# Designing a minibinder against a MerR-type protein

The binder covers a helical surface on an HTH merR-type domain-containing protein from Lactobacillaceae, where hydrophobic side chains lie among polar and charged ones. All structures and binding effects here are computed predictions, not experimental results.

Target sequence: MTTYKIGEVTKITHLSADTIRFYEKKDLCKIKRDSNGQRIFDENDLEWLYFIQQLKAVKMELNQIKEYGKLKRVGTKTLPQRIDFLYQHQAKLIAQQKNLAEIIKKMEEKIKKTKKKMT

Starting binder, 90 residues: MSEEDFTAEEILEIFEKKAEEQFKEYIKDPKYRKEAKKLLKSFVKKVKEDIKESKGSSYEANIDIYILKFAYGFQSMVKDLIEEVNKEEQ

Predicted structure:
């Protein structure tokens, strides 16, 4: 089984060592240690670190990522719950997008009215 | 293999059922029904092909990626559906 040290992991994942240590401190990851106390990562750890990055890219908070990880570690029987979890988060993002679009529209209307006054 | 764990085929069936639930409003609407069913079938086919191609690696890690892609691609798929239908009305 191929193993990696944290320096190799930072190069592969493009995550800083501080970020990886922070994820471990927050219980998003459980990383094994060698006899010298150095962190040892396997392929499953790298795949999970990659997936964490994807969840953060869609604005998922760390507590949500932790809950998703708990479901995933149970196995495939939690697949329906994991699907619903992601759809619920997507619904929040859609609602935020609608709110922002309304704000932008109001700003555009105000700009248009200002231009009319200048004529 | 645990009796509680799903097979690859069962995972695909669960995914398709959940995807249908997300498109349910459009599948029932006669205006969008044809294109909604077409989009659903195309997406499920792509997920099935990707799962088949990943047999040399953990399909469980790959299925989470496909769930994520569907969940956050859904708005784009709905937008494409609406645009396709509106083009045909011209």
């Amino acid at each position: 089984m191929t193993t990696y040290k944290i320096g190799e992991v930072t190069k592969i994942t493009h995550l800083s060592a501080d970020t990886i240590r922070f994820y471990e401190k927050k219980d998003l990851c459980k990383i094994k240690r060698d006899s010298n106390g150095q962190r040892i990562f396997d392929e499953n750890d790298l795949e999970w670190l990659y997936f964490i990055q994807q969840l953060k890219a869609v604005k998922m908070e760390l507590n949500q990522i932790k809950e998703y990880g708990k479901l995933k570690r149970v196995g495939t029987k939690t697949l329906p719950q994991r699907i619903d979890f992601l759809y619920q988060h997507q619904a929040k993002l859609i609602a935020q997008q609608k709110n922002l679009a309304e704000i932008i529209k109001k700003m555009e209307e105000k700009i248009k009215k200002t231009k009319k006054k200048m004529t | 293999m645990s009796e509680e764990d799903f097979t690859a085929e069962e995972i695909l069936e669960i995914f398709e059922k959940k995807a249908e639930e997300q498109f349910k409003e459009y599948i029932k609407d006669p205006k969008y029904r044809k294109e909604a069913k077409k989009l659903l079938k195309s997406f499920v086919k792509k997920v099935k092909e990707d799962i088949k191609e990943s047999k040399g690696s953990s399909y469980e890690a790959n299925i989470d990626i496909y769930i994520l892609k569907f969940a956050y691609g859904f708005q784009s798929m709905v937008k494409d559906l609406i645009e396709e239908v509106n083009k045909e009305e011209q």

The starting binder meets the target through helices 1 and 3 and nearby loops. Each round mutates the parent, the best design so far, and is compared with it. Mutations always refer to the binder.

## Helix 1 and the hydrophobic face

Q: Binder Y26, in helix 1, has no steady contact with the target. What does Y26E do in round 1?

A: Predicted affinity decreases, and the variant cannot be docked with confidence. The contacts offer no explanation, though the ring may support the binder's own fold.

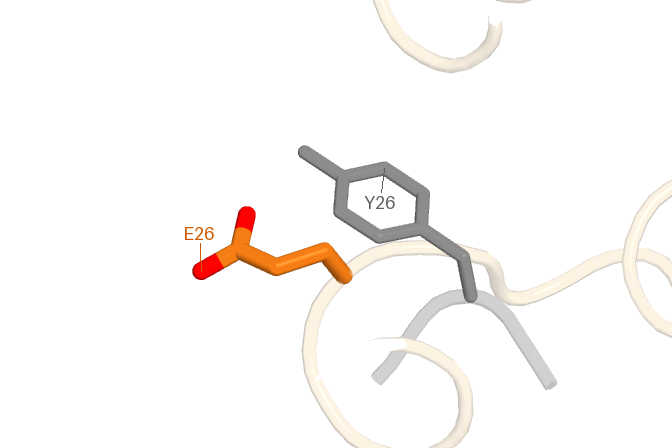
Y26E on the parent's pose, with no target residue near enough to draw; close-ups show old side chains gray, new ones orange and target residues blue. Only one of the repeated predictions is pictured each time, with dashes for its possible hydrogen bonds; the text follows the consensus of the predictions, so the two can differ.

Q: Round 2 reverses a charge in the same helix with E21K. Binder E21 also lacks a lasting target contact. Does its charge matter?

A: The mutation is expected to hurt, and no reliable pose emerges. With no contact to lose, the cause is unclear.

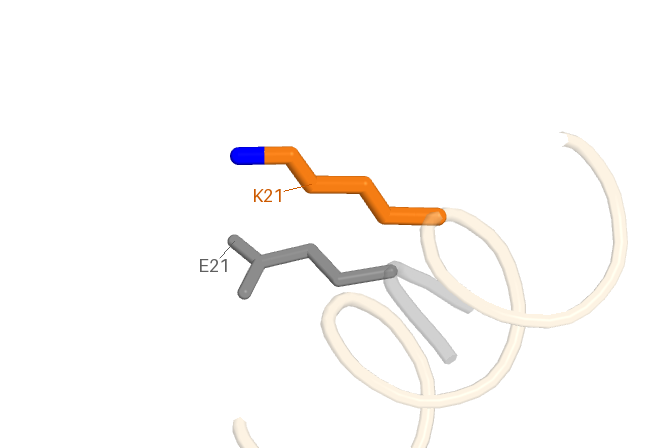
E21K on the parent's pose, with no target residue close enough to show.

Q: In helix 3, binder I67 rests against target L79, I83 and L86. How does I67F fare in round 3?

A: It ranks worse, and its placement is uncertain. A rigid ring may fit poorly among these aliphatic side chains. The starting design remains the parent.

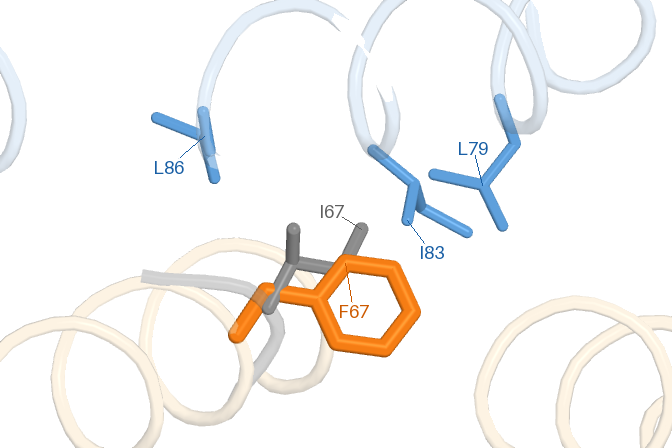
I67F with target L79, I83 and L86.

Q: Round 4 combines F6Y/F15L/Y72W. Binder loop residue F6 touches target T76 and K77, with a backbone hydrogen bond to T76. F15 in helix 1 grazes target I83, and Y72 in helix 3 meets target V58 and Q90. What follows?

A: Predicted affinity rises, and all three are carried forward. Y6 lies against target K77 and P80, L15 settles onto I83, and W72 adds L86 and H89 to its neighbours. Binder Q22 gains a hydrogen bond to target Q90, while some packing on target L79 disappears. Fuller hydrophobic coverage may explain the gain, but no single mutation can be credited.

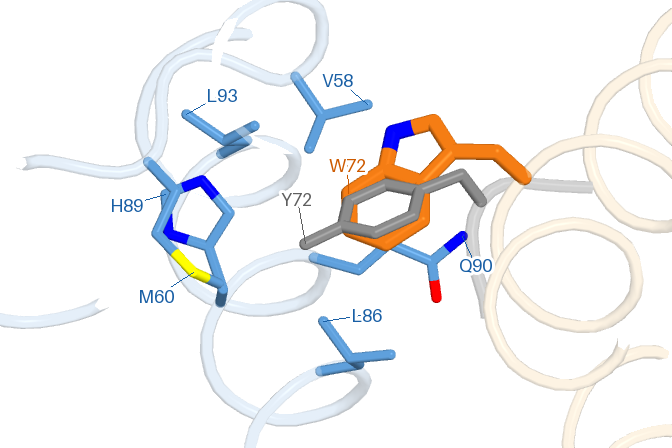
Y72W with target V58, M60, L86, H89, Q90 and L93.

## The ends of the binder

Q: Round 5 removes a charge at the end of helix 3 with E89Q. Binder E89 has no steady target partner. Is there an effect?

A: Predicted affinity is essentially unchanged, so the parent stays. Q89 finds no partner either.

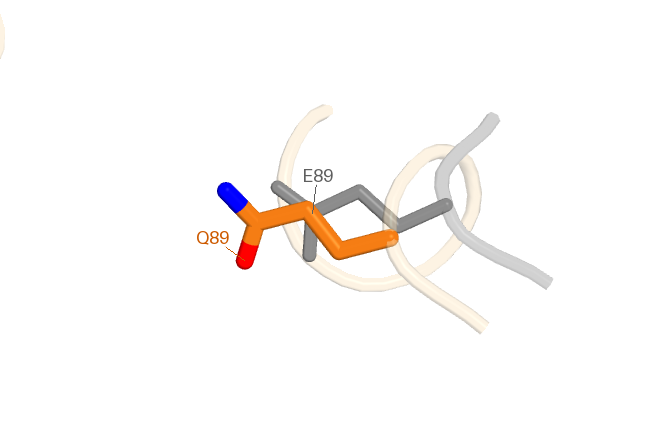
E89Q, with no target residue near enough to draw.

Q: Binder E4, in the N-terminal loop, only brushes target K77 in this parent. What about E4Q in round 6?

A: It ranks about the same and is not kept. Q4 touches K77 just as lightly, suggesting that the starting design's salt bridge here contributes little in this parent.

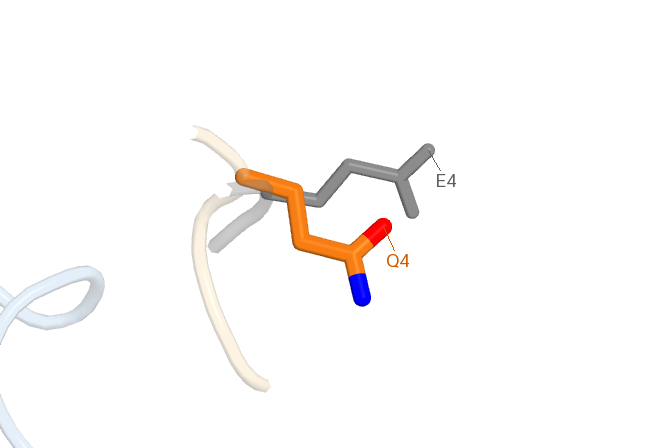
E4Q, with no target residue close enough to show.

## Helix 3 and its target neighbours

Q: Binder L68 sits against target F51, Q54 and L86. What happens with L68F in round 7?

A: Predicted affinity increases, giving a new parent. F68 keeps target F51 and Q54 and trades L86 for V58. The broad ring probably fills this largely hydrophobic patch more completely.

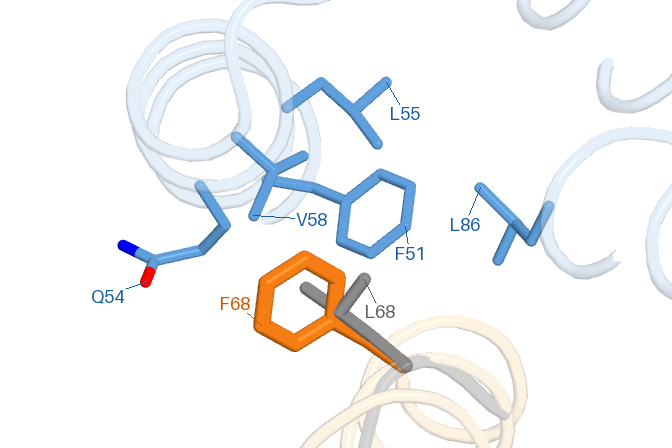
L68F with target F51, Q54, L55, V58 and L86.

Q: Round 8 tries Q22N/W72S/Q75V. Binder Q22 leans on target Y87, Q22 and Q75 both hydrogen bond to target Q90, and W72 covers target V58, H89 and Q90. How does the set compare?

A: Predicted affinity falls. N22 preserves the old contacts, but S72 loses steady touch with the target, and V75 packs against Q90 without a hydrogen bond. Losing the tryptophan's surface is a plausible cause, though this round cannot separate the three.

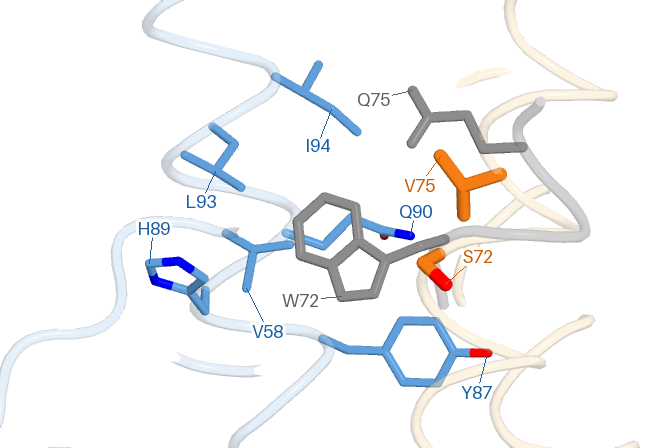
W72S/Q75V with target V58, Y87, H89, Q90, L93 and I94.

Q: Binder A71 touches target Y87, and its backbone hydrogen bonds to target Q90. What is the effect of A71W in round 9?

A: The variant ranks far worse and yields no trustworthy pose. The bulky, rigid indole may crowd the helices apart.

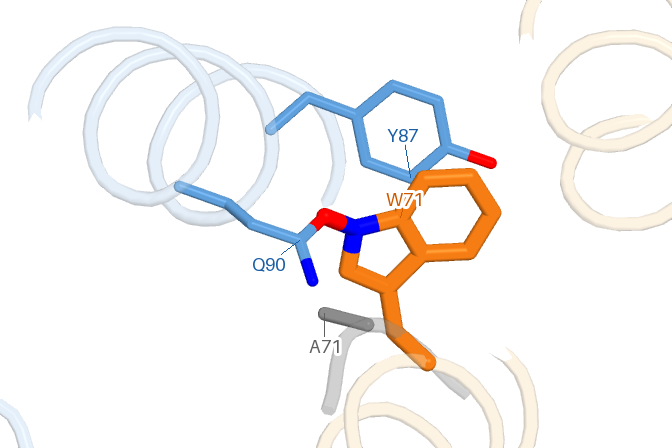
A71W with target Y87 and Q90.

Q: Round 10 places A71Q at that same site, beside target Y87 and Q90. How does glutamine do?

A: It is expected to help and joins the parent. Q71 packs against target L86, Y87 and Q90, keeps the backbone bond, and adds hydrogen bonds to Q90 and the backbone of L86. Binder Q75 loses its own bond to target Q90. The site seems to have room for a slender, flexible side chain that finds polar partners.

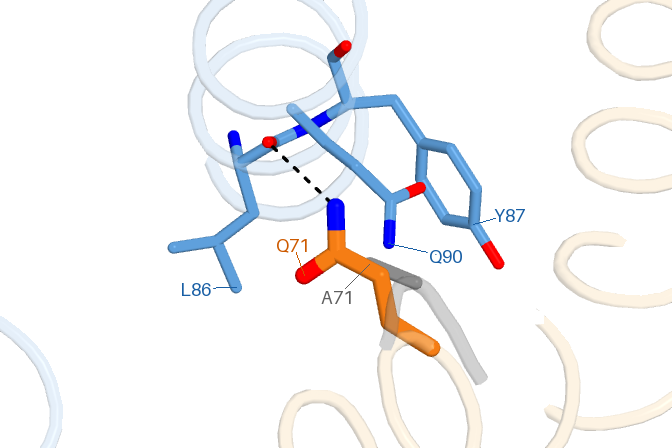
A71Q with target L86, Y87 and Q90.

## Helix 1 beside target I83 and D84

Q: Binder K18 forms a salt bridge with target D84 and lies along target Y87. What does K18E do in round 11?

A: Predicted affinity falls sharply. E18 puts a negative charge near target D84, probably turning attraction into repulsion. Binder Q22 and Q71 also lose hydrogen bonds to target Q90.

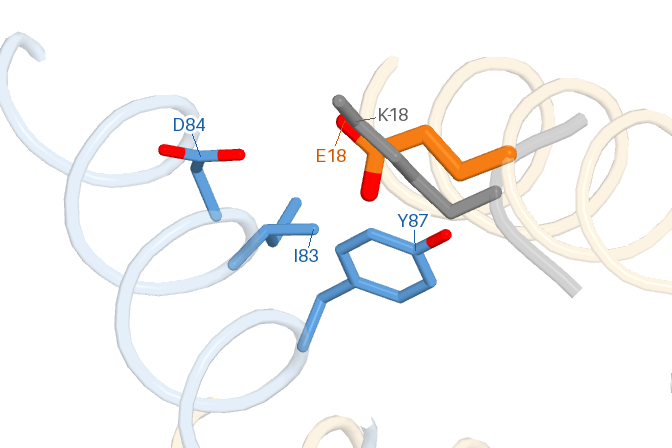
K18E with target I83, D84 and Y87.

Q: Binder I14 contacts target I83. Round 12 removes one carbon with I14V. What is the result?

A: It ranks far worse. V14 still touches target I83, so the contacts do not account for so large a drop. Looser packing, at the interface or within the binder, is one possibility.

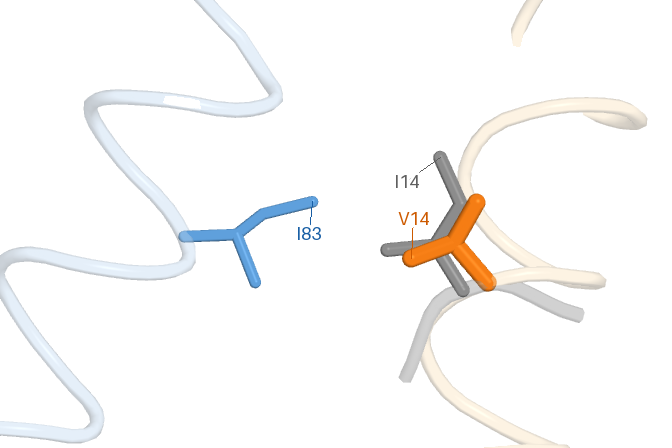
I14V with target I83.

## The far end of helix 3

Q: Binder N86 makes no steady contact with the target. How does N86F fare in round 13?

A: Predicted affinity rises, and the mutation is kept. F86 lies on target Q97, K98 and A101. The ring probably extends the interface by covering the alanine and the hydrocarbon portions of the two polar side chains.

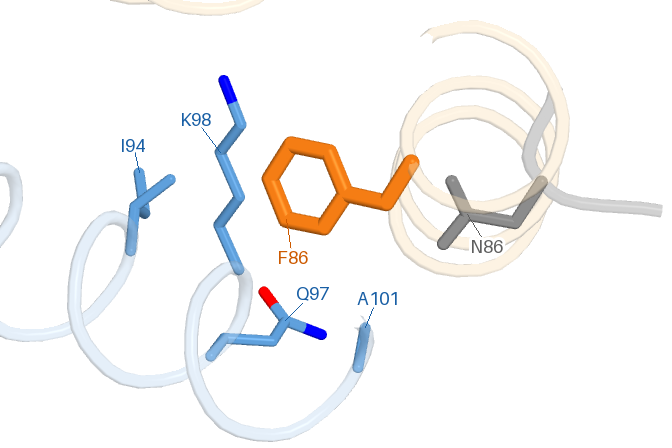
N86F with target I94, Q97, K98 and A101, the old binder laid onto the new pose.

## Helix 1 and the start of helix 3

Q: Round 14 combines K18M/A61L/I63V. Binder K18 touches target Y87 and pairs with D84, loop residue A61 skims target E47, and I63 meets target L79. What happens?

A: Predicted affinity decreases greatly. The pose shifts, M18 touches target I83 instead, L61 has no stable partner, and V63 stays on target L79. Binder L15, Q22 and Y26 lose contacts while E4 gains some. The missing salt bridge is a suspect, but the three effects are entangled.

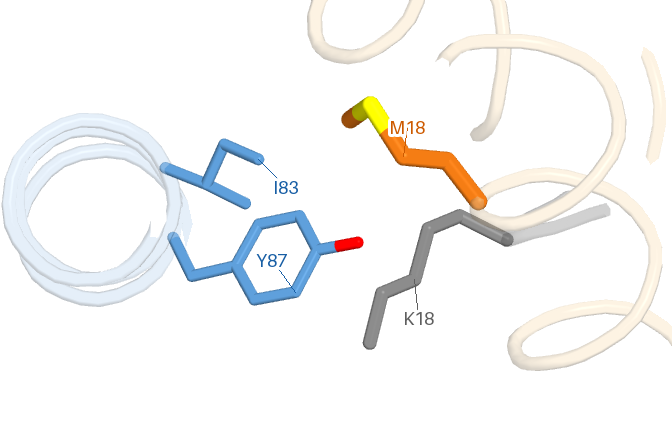
K18M with target I83 and Y87, the old binder laid onto the new pose.

Q: Round 15 repeats E21K on the current parent, where binder E21 still has no steady target contact. How does it do here?

A: It is expected to hurt badly. K21 gains no contact, so the interface again gives no explanation. The glutamate may steady helix 1 by pairing with the binder's nearby lysines.

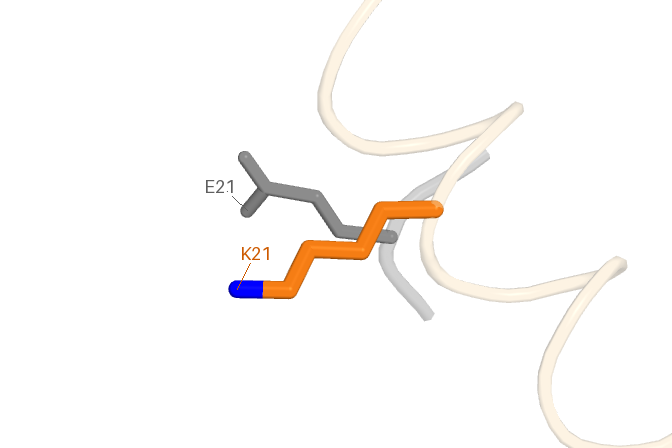
E21K, with no target residue near enough to draw.

Q: Round 16 makes K18M alone, replacing the binder lysine that meets target D84 and Y87. What is the outcome?

A: It ranks far worse. The pose moves again, M18 rests on target I83, and binder L15 and Q22 lose their hold. New hydrogen bonds from the N-terminal loop do not compensate. K18M thus suffices for a large predicted loss, leaving A61L and I63V unjudged. With both glutamate and methionine faring poorly, the positive charge seems important for positioning helix 1.

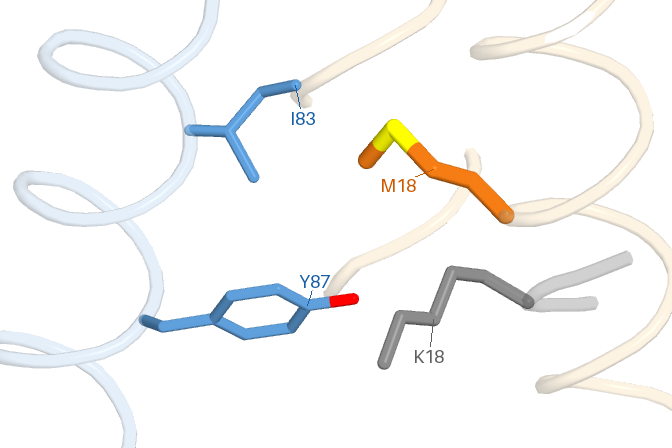
K18M alone with target I83 and Y87, the old binder laid onto the new pose.

## The whole interface

The best design comes from round 13 and carries F6Y/F15L/L68F/A71Q/Y72W/N86F. It ranks far better than the start, and its interface is predicted with confidence.

Final sequence: MSEEDYTAEEILEILEKKAEEQFKEYIKDPKYRKEAKKLLKSFVKKVKEDIKESKGSSYEANIDIYIFKFQWGFQSMVKDLIEEVFKEEQ

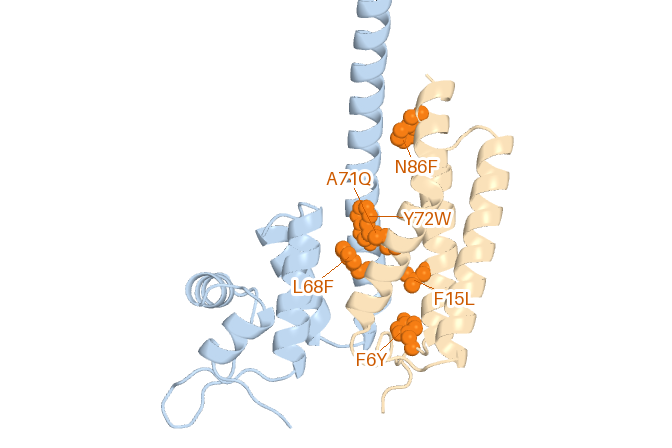
The final complex, with the target pale blue, the binder pale orange and the mutated side chains as orange spheres.

Along helix 1, the predictions favor lysine at binder position 18, opposite target D84, and isoleucine at 14, against target I83. Along helix 3, they favor isoleucine at 67, phenylalanine at 68 over target F51 and V58, glutamine at 71 bonding to target L86 and Q90, and phenylalanine at 86 beside target A101. Y6, L15 and W72 are favored as a group. Binder D64 forms salt bridges with target K72 and R82 in both the starting and final designs, but is untested.

The predictions argue against removing the positive charge at binder position 18, shortening I14, or placing phenylalanine at 67 or tryptophan at 71. They also disfavor E21K and Y26E, so a residue without target contacts is not necessarily free to change.